# Substitutions in a minibinder against a Bdellovibrio DUF222 protein

The target is a DUF222 domain-containing protein from Bdellovibrio, and the sequence used here may cover just one domain of it.

Target sequence: MKIQFLSNEELEQNLKSLVKQERELLSVILEHIQEVERRKLYLKMAYPSLFEYLTKNLGYSAGSAQRRIDAARLSKEIPELSAALETGALNLSQVSLVQKALRQNKKEAKISINTDEKRELLNHLAGKSFEESQVLVAQAFNMEVLTASKVQHQADASVRLELSFTRTQWEKLEQMRMLL

Starting binder, 76 residues: SRLREAIYDILAELKAALMRVMPPGDVHDFFAELRRNTSPDSEAGRIVREILDEFMPELERRARREAEEDEDDDDD

Predicted structure:
Amino acid sequence: MKIQFLSNEELEQNLKSLVKQERELLSVILEHIQEVERRKLYLKMAYPSLFEYLTKNLGYSAGSAQRRIDAARLSKEIPELSAALETGALNLSQVSLVQKALRQNKKEAKISINTDEKRELLNHLAGKSFEESQVLVAQAFNMEVLTASKVQHQADASVRLELSFTRTQWEKLEQMRMLL
Amino acid sequence: SRLREAIYDILAELKAALMRVMPPGDVHDFFAELRRNTSPDSEAGRIVREILDEFMPELERRARREAEEDEDDDDD
């Protein structure tokens, strides 16, 4: 069926179905990534890491690869995460926020977070915006409040810079500014 | 040059701010998109692209290193 001939209702229903299938494929991809990591298959394929296997062999961007590795590892520990990703209750970016905080916490040896506490945190992130998730994760790990107020040297000579941002990039910059 | 230093300082502050709120892989992807959208036809645009070419490999290495740290986590 050519897309231009679909009714509005058919178009919406088709897209809903496709999005559901895409989320289901993500779950299967994460399972395969878990197995690649377990076997260290990336080494047999001459890649020095799982990350490079994903970026260099499978063509993922750095962010896409990192998000999928983070989700694969966390879903191995917390199997319910796969269902949340399939429904869209959580997304890969929210999972990566949690993993980033866990890495920082482990490095700093501040708070021991068990599997049940990780699960509860993920449940609190369900349905939240990325900005709200950043705040909740920072609170859960007793992390410093981030301030990104740009300190301008007002008494100095002005410097003018012209840059172009996509709408998506600008929205990410605004998210950062609001947390500060 | 003064222009390059000014641009570098702005982009470095932006990188640091983004690194506080998102993983290095996502920061890398943000800068990759910025680079694609920056025209090489102006001196400022060329400078931006040059500085981003310095930042992006470091960010990718950080993302990879974080992946390796998590892998060492589960045995002991």

The site is mostly helical. In the starting model, the binder's second helix meets the target stretch from Ser61 to Arg67. Its third helix runs past target Phe51 toward Arg73, Arg103 and Lys106, and its first helix reaches target Lys100 and Leu146. All structures and effects on binding described here come from computational prediction, with nothing measured at the bench. Each candidate is built from the incumbent, the best design so far, and compared with it.

1. A6M + A63V gives a predicted gain. Binder Ala63, in the third helix, rests against target Phe51. Valine keeps that contact and also reaches target Gln66, plausibly because its branched side chain fills more of the space beside the aromatic ring. The pose shifts, and binder Ala67 loses contact with target Ile69. Position 6, in the first helix, has no lasting contact before or after. Val63 is the likelier contributor, though the pair is not separated. Both substitutions enter the incumbent.

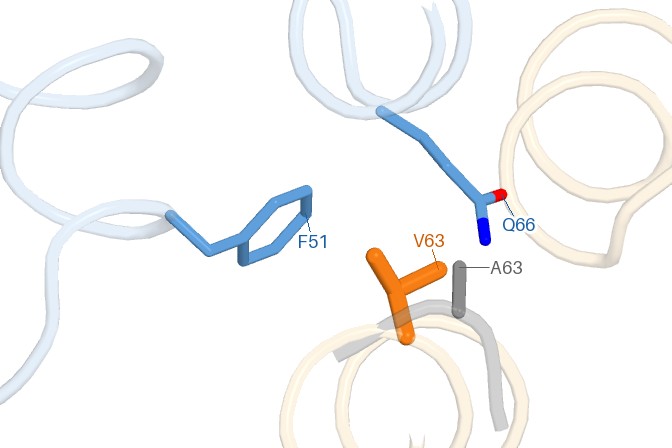
A63V beside target Phe51 and Gln66, with the old side chain in gray, the new one in orange and target residues in blue. These views use one predicted model apiece and draw its polar contacts as dashes; only those that persist from model to model count as bonds in the text.

2. G25K + D29N produces a large predicted loss, and the binder can no longer be placed reliably. In the incumbent's second helix, the Gly25 backbone hydrogen-bonds to the backbone of target Gly63 and to Gln66. Binder Asp29 bonds to target Ser61 and the backbone of Ala62 and Gly63. Such a close approach may leave no room for lysine, while neutral asparagine may suit the backbone NH groups at the start of a target helix less well than a carboxylate. Either could be responsible.

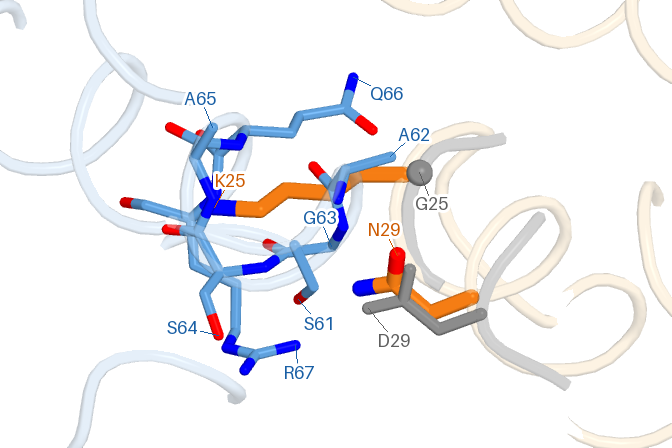
G25K and D29N laid onto the incumbent's pose, with target residues Ser61 through Arg67.

3. S42P + R64F comes out as a predicted loss. Binder Arg64, in the third helix, lies against target Phe51 and forms a salt bridge with Glu52. Phenylalanine keeps neither interaction and sits against target Ser49 instead. In the shifted pose, binder Ile10 meets target Met176 and binder Phe30 meets target Leu161, evidently without making up the difference. Losing Phe51 may be the cost, but proline could also constrain the binder loop at position 42, which has no steady hold on the target in either form.

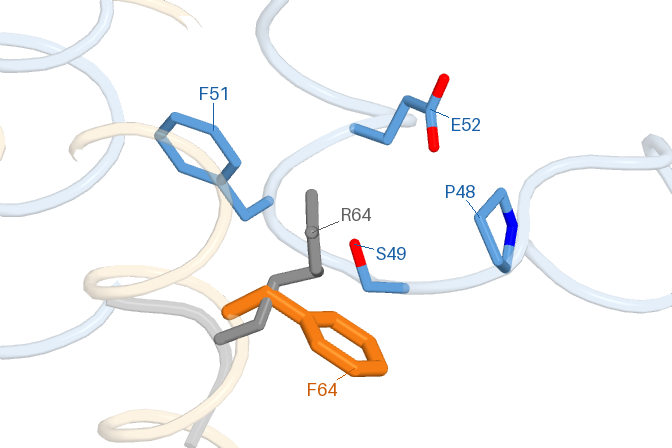
R64F with target Pro48, Ser49, Phe51 and Glu52.

4. For E69D + D70F, the result is a predicted loss. Both positions lie in the binder's third helix. Glu69 forms a salt bridge with target Lys107, which the shorter aspartate does not maintain. Binder Asp70 pairs with target Arg73 and Arg103, although it sits near the target's own Asp70. Phenylalanine removes that like-charge approach and leans on target Gln99 and Arg103, but gives up the salt bridges. This basic patch seems to favor acidic partners, though the cost cannot be divided between the substitutions.

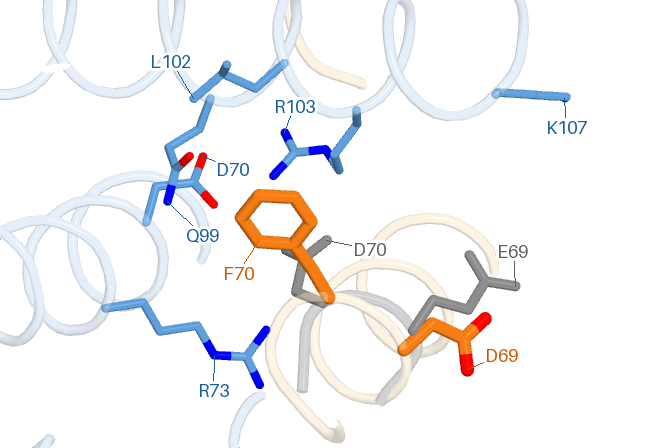
E69D and D70F with target Asp70, Arg73, Gln99, Leu102, Arg103 and Lys107.

5. A large predicted loss follows D26N + D73W, with no dependable placement of the binder. In the incumbent, Asp26 of the second helix forms a salt bridge with target Arg67, and Asp73 of the third helix forms one with target Lys106. Asparagine preserves the shape without the charge, and tryptophan replaces a small acid with a bulky ring. Removing charge pairs from separate parts of the interface could explain the result, but their individual weights are unknown.

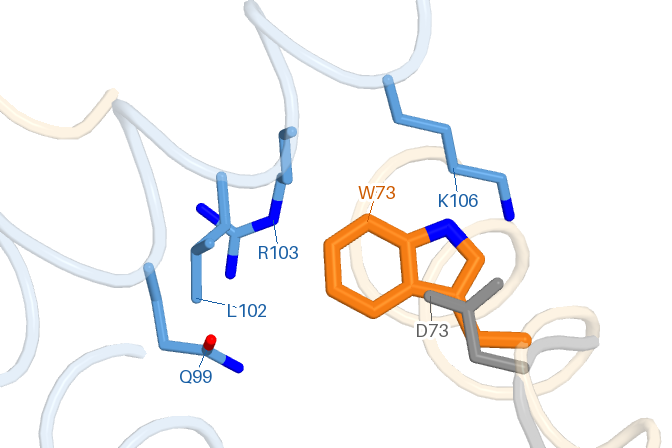
D73W laid onto the incumbent's pose, with target Gln99, Leu102, Arg103 and Lys106.

6. D26I + E69D brings a large predicted loss and leaves the binding mode uncertain. Isoleucine at binder position 26 cannot pair with target Arg67, and shortening binder Glu69 again puts the bridge to target Lys107 at risk. Candidate 4 carried E69D and still had a defined pose, whereas both candidates lacking Asp26 have none. That points toward the Asp26 salt bridge as an anchor, although neither changes it alone.

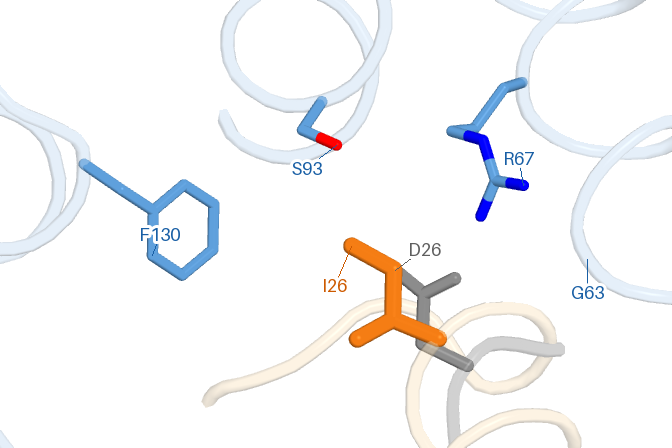
D26I with target Gly63, Arg67, Ser93 and Phe130.

7. With G25A + L34M, the predicted loss is large, and no trustworthy pose emerges. Binder Leu34, in the second helix, has no regular target contact, so suspicion falls on Gly25 and its backbone bonds to target Gly63 and Gln66. Taken with candidate 2, this suggests that even a methyl group is too much where the chains approach so closely. An effect of Met34 on the binder's fold remains possible.

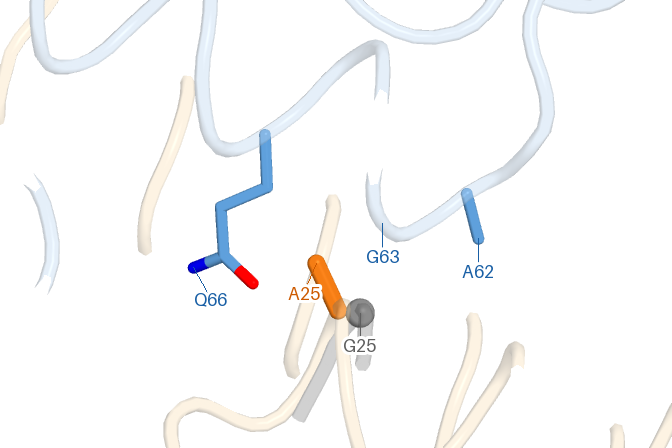
G25A laid onto the incumbent's pose, with target Ala62, Gly63 and Gln66.

8. M19R + D29E leads to a large predicted loss, and the model cannot settle on a complex. Binder Met19, in the first helix, hydrogen-bonds through its backbone to target Lys100, so arginine would bring a positive charge near that lysine. At binder position 29, glutamate keeps the charge but adds a methylene, which may misalign the bonds to target Ser61, Ala62 and Gly63. Alongside candidate 2, this hints that both the length and the charge of Asp29 matter, with the second substitution confounding each case.

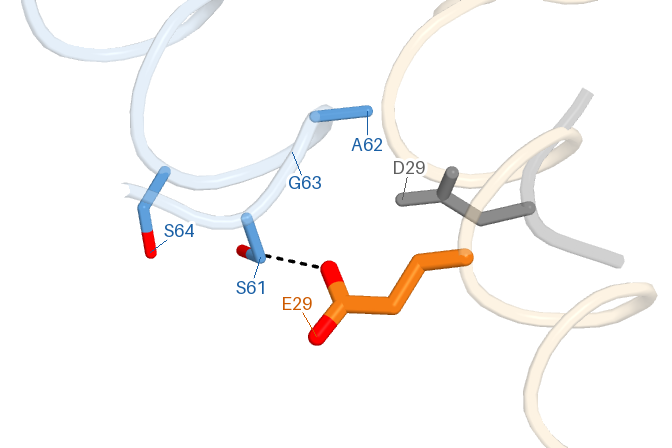
D29E with target Ser61, Ala62, Gly63 and Ser64.

9. I10L + N37K makes no appreciable predicted difference. Binder Ile10, in the first helix, has no persistent contact in the incumbent, while leucine rests against target Lys172. The pose moves, and binder Glu13 also meets Lys172 and forms a salt bridge with it. Position 37, in the second helix, stays disengaged. The added contacts do not explain the flat result, and the incumbent stands.

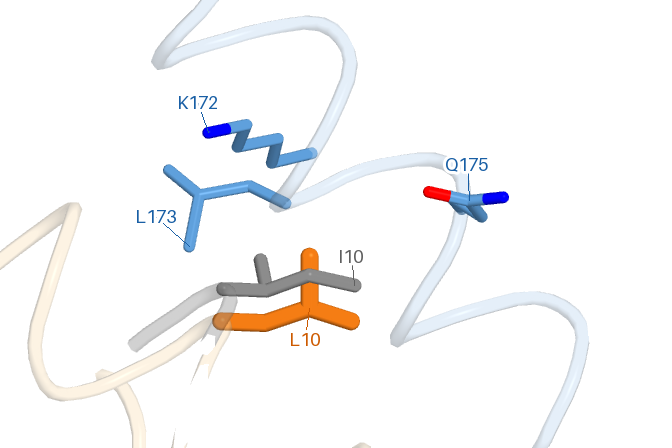
I10L with target Lys172, Leu173 and Gln175.

10. R20M + E66P results in a large predicted loss, with the binder's position unresolved. Binder Arg20, in the first helix, only grazes target Lys100. Binder Glu66 does much more, hydrogen-bonding to target Gln66 and lying against Arg103 in a salt bridge. Proline removes the carboxylate and lacks the backbone NH needed to continue the third helix smoothly. It is the more probable cause, although Met20 is not tested alone.

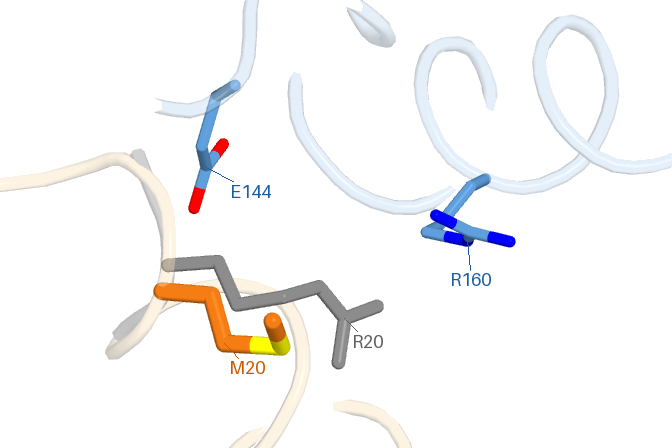
R20M laid onto the incumbent's pose, with target Glu144 and Arg160.

11. A17E leaves predicted binding essentially unchanged. Neither alanine nor glutamate at this position in the binder's first helix holds a consistent target contact, though the pose shifts. The new charge apparently finds no lasting partner and causes little harm. It is not carried forward.

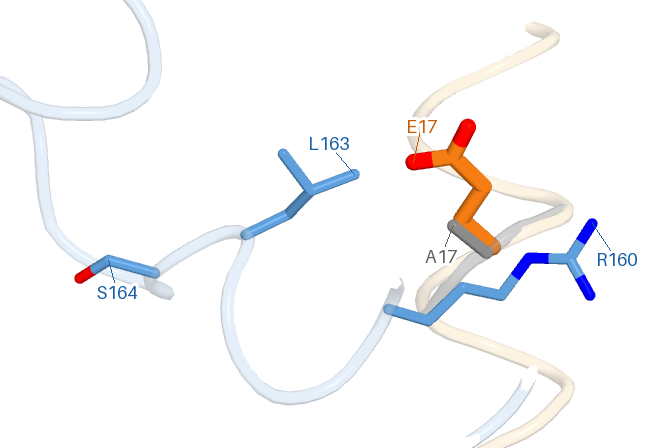
A17E with target Arg160, Leu163 and Ser164.

12. Neither a predicted gain nor a loss comes from F30L + A44E. Position 30, in the binder's second helix, has no stable target contact with either side chain. Glu44, in the third helix, brushes target Leu179 and Leu180, which alanine did not. As the pose adjusts, binder Ile10 meets target Lys172 and Met176, and binder Glu13 meets Lys172. As in candidate 9, extra contact with this target helix brings no evident benefit, and the incumbent is kept.

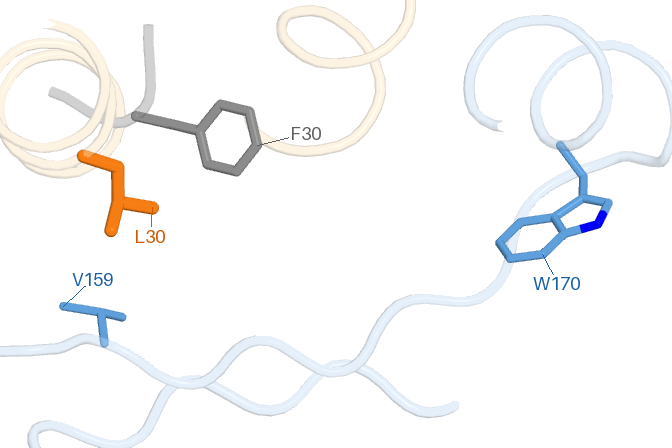
F30L with target Val159 and Trp170.

13. E71N is neutral in the prediction. Binder Glu71, late in the third helix, sits close to the like charge of target Glu37. Asparagine removes that pairing and makes only glancing contact with target Glu37 and Arg73. Repulsion at this edge of the site may be weak, perhaps because water screens it. Glu71 stays.

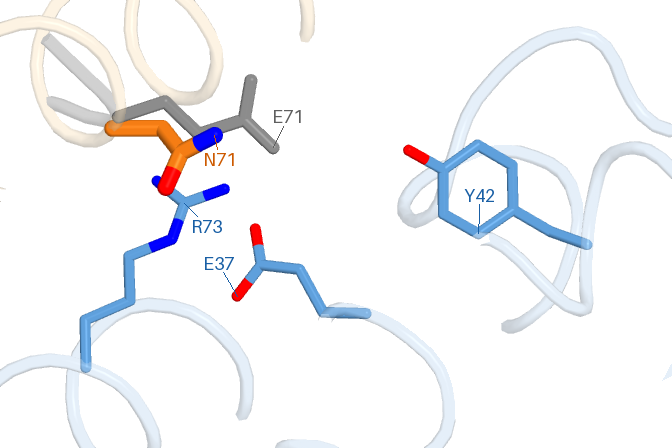
E71N with target Glu37, Tyr42 and Arg73.

14. R20H + N37Q shows no clear predicted change. Histidine at binder position 20 trades arginine's light touch on target Lys100 for contact with Leu146, and the altered pose brings binder Ile10 against target Leu173. Gln37 remains clear of the target, like the asparagine it replaces. Arginine thus appears dispensable at position 20, which supports proline as the main problem in candidate 10. Neither substitution is retained.

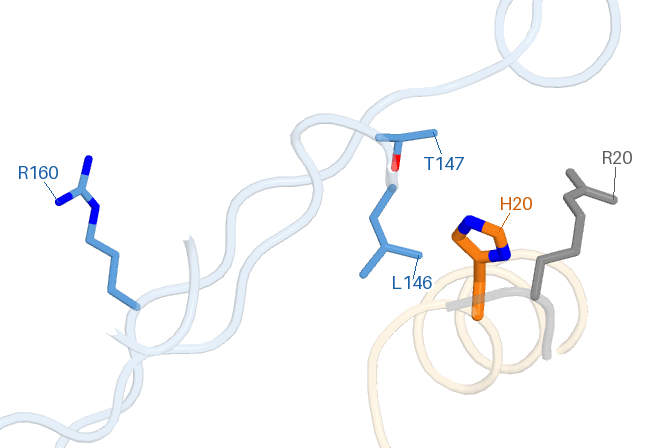
R20H with target Leu146, Thr147 and Arg160.

15. A67L yields a predicted gain. Binder Ala67, in the third helix, contributes only a backbone hydrogen bond to target Arg73. Leucine preserves it and extends to target Phe51 and Ile69, restoring the Ile69 contact that disappeared in candidate 1. The pose shifts, and binder Asp70 no longer nestles against target Arg73. As the sole substitution, Leu67 earns the credit, probably by covering hydrophobic surface that alanine is too small to reach. This candidate becomes the incumbent.

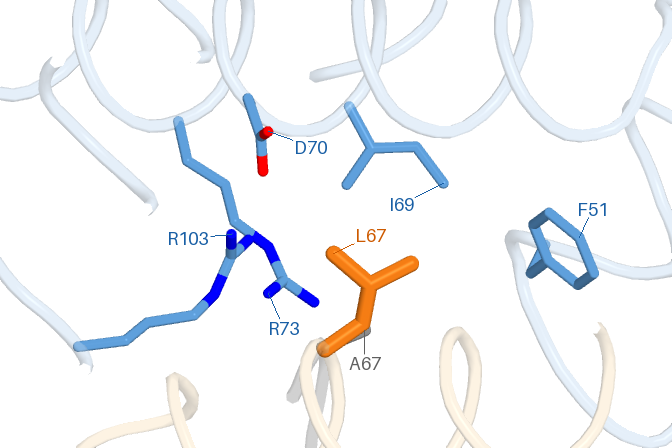
A67L with target Phe51, Ile69, Asp70, Arg73 and Arg103.

16. F30V + R64E registers a predicted gain. Binder Arg64 lies against target Ser49 and Phe51 and bridges to Glu52. Glutamate gives up the bridge but keeps Phe51 and hydrogen-bonds to Ser49. Elsewhere, binder Leu67 gains contact with target Arg73, and binder Asp70 bonds to target Gln99. Position 30 still has no sustained contact, though valine could act through the binder's own packing, so credit remains shared. The Glu52 bridge appears expendable, and comparison with candidate 3 suggests that staying against Phe51 matters more. Both substitutions are carried forward.

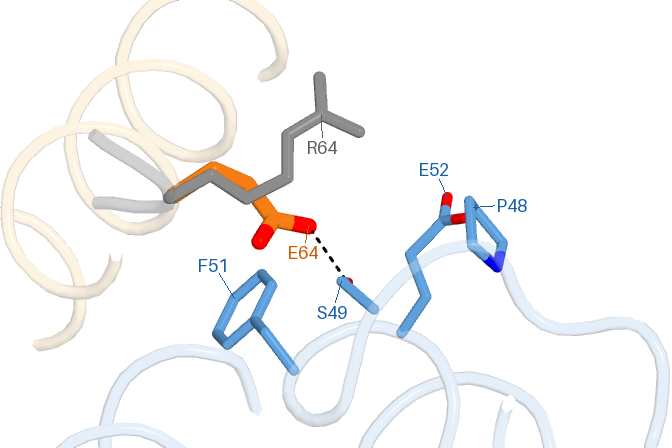
R64E with target Pro48, Ser49, Phe51 and Glu52.

17. E13D + M19L is level with the incumbent in predicted binding. Binder Glu13, in the first helix, now has a salt bridge with target Lys172, which the shorter aspartate loses. Binder Ala17 also loses contact with target Phe165. Leu19 retains the bond to target Lys100, as expected for an interaction made by the backbone. The lost contacts seem to contribute little, and the incumbent remains.

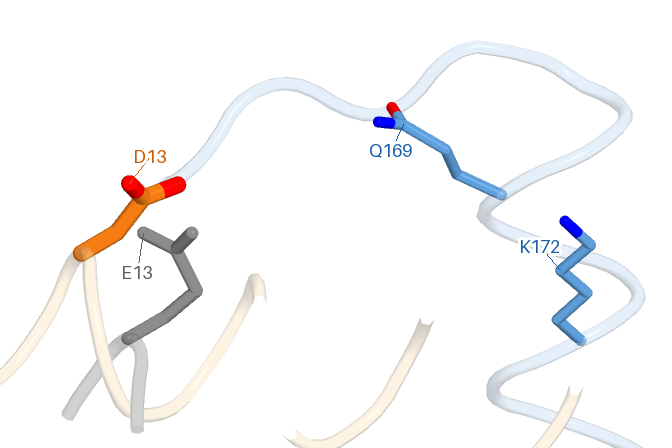
E13D with target Gln169 and Lys172.

The best design overall is candidate 16, carrying A6M + F30V + A63V + R64E + A67L. It shows a large predicted gain over the start, and its interface is modelled with confidence.

Final sequence: SRLREMIYDILAELKAALMRVMPPGDVHDVFAELRRNTSPDSEAGRIVREILDEFMPELERRVERELEEDEDDDDD

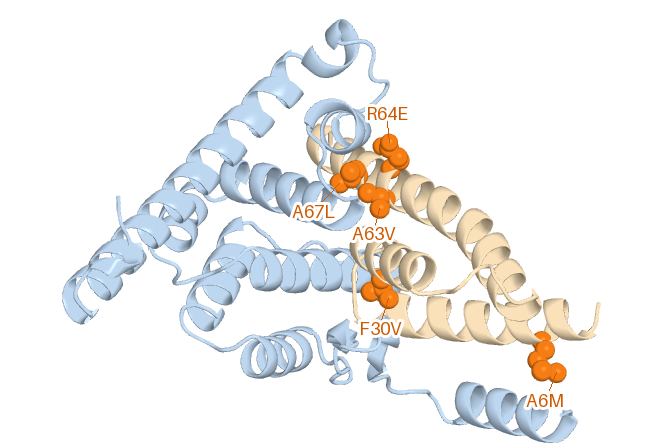
The whole final complex, with the target in pale blue, the binder in pale orange and side chains that differ from the start as orange spheres.

For this target, the predictions favor hydrophobic side chains from the binder's third helix around target Phe51 and Ile69. Leucine at binder position 67 has the most direct support. Valine at 63 and glutamate at 64, which touches Phe51 while bonding to target Ser49, each belong to a favorable pair of substitutions.

They also favor keeping binder Gly25, Asp26 and Asp29 against the target stretch from Ser61 to Arg67: glycine for close backbone approach, and short acids for the salt bridge and hydrogen bonds. Acids at binder positions 66, 70 and 73 complement target Arg103 and Lys106. The evidence for these positions comes from paired substitutions. The first helix is more tolerant at positions 10, 13, 17 and 20, and leucine can replace Met19.

The changes to avoid, on these predictions, are any side chain at binder position 25, a neutral residue at 26, a longer or neutral one at 29, proline within the third helix, and aromatic replacements that give up the Phe51 contact at 64 or the charge pairs at 70 and 73.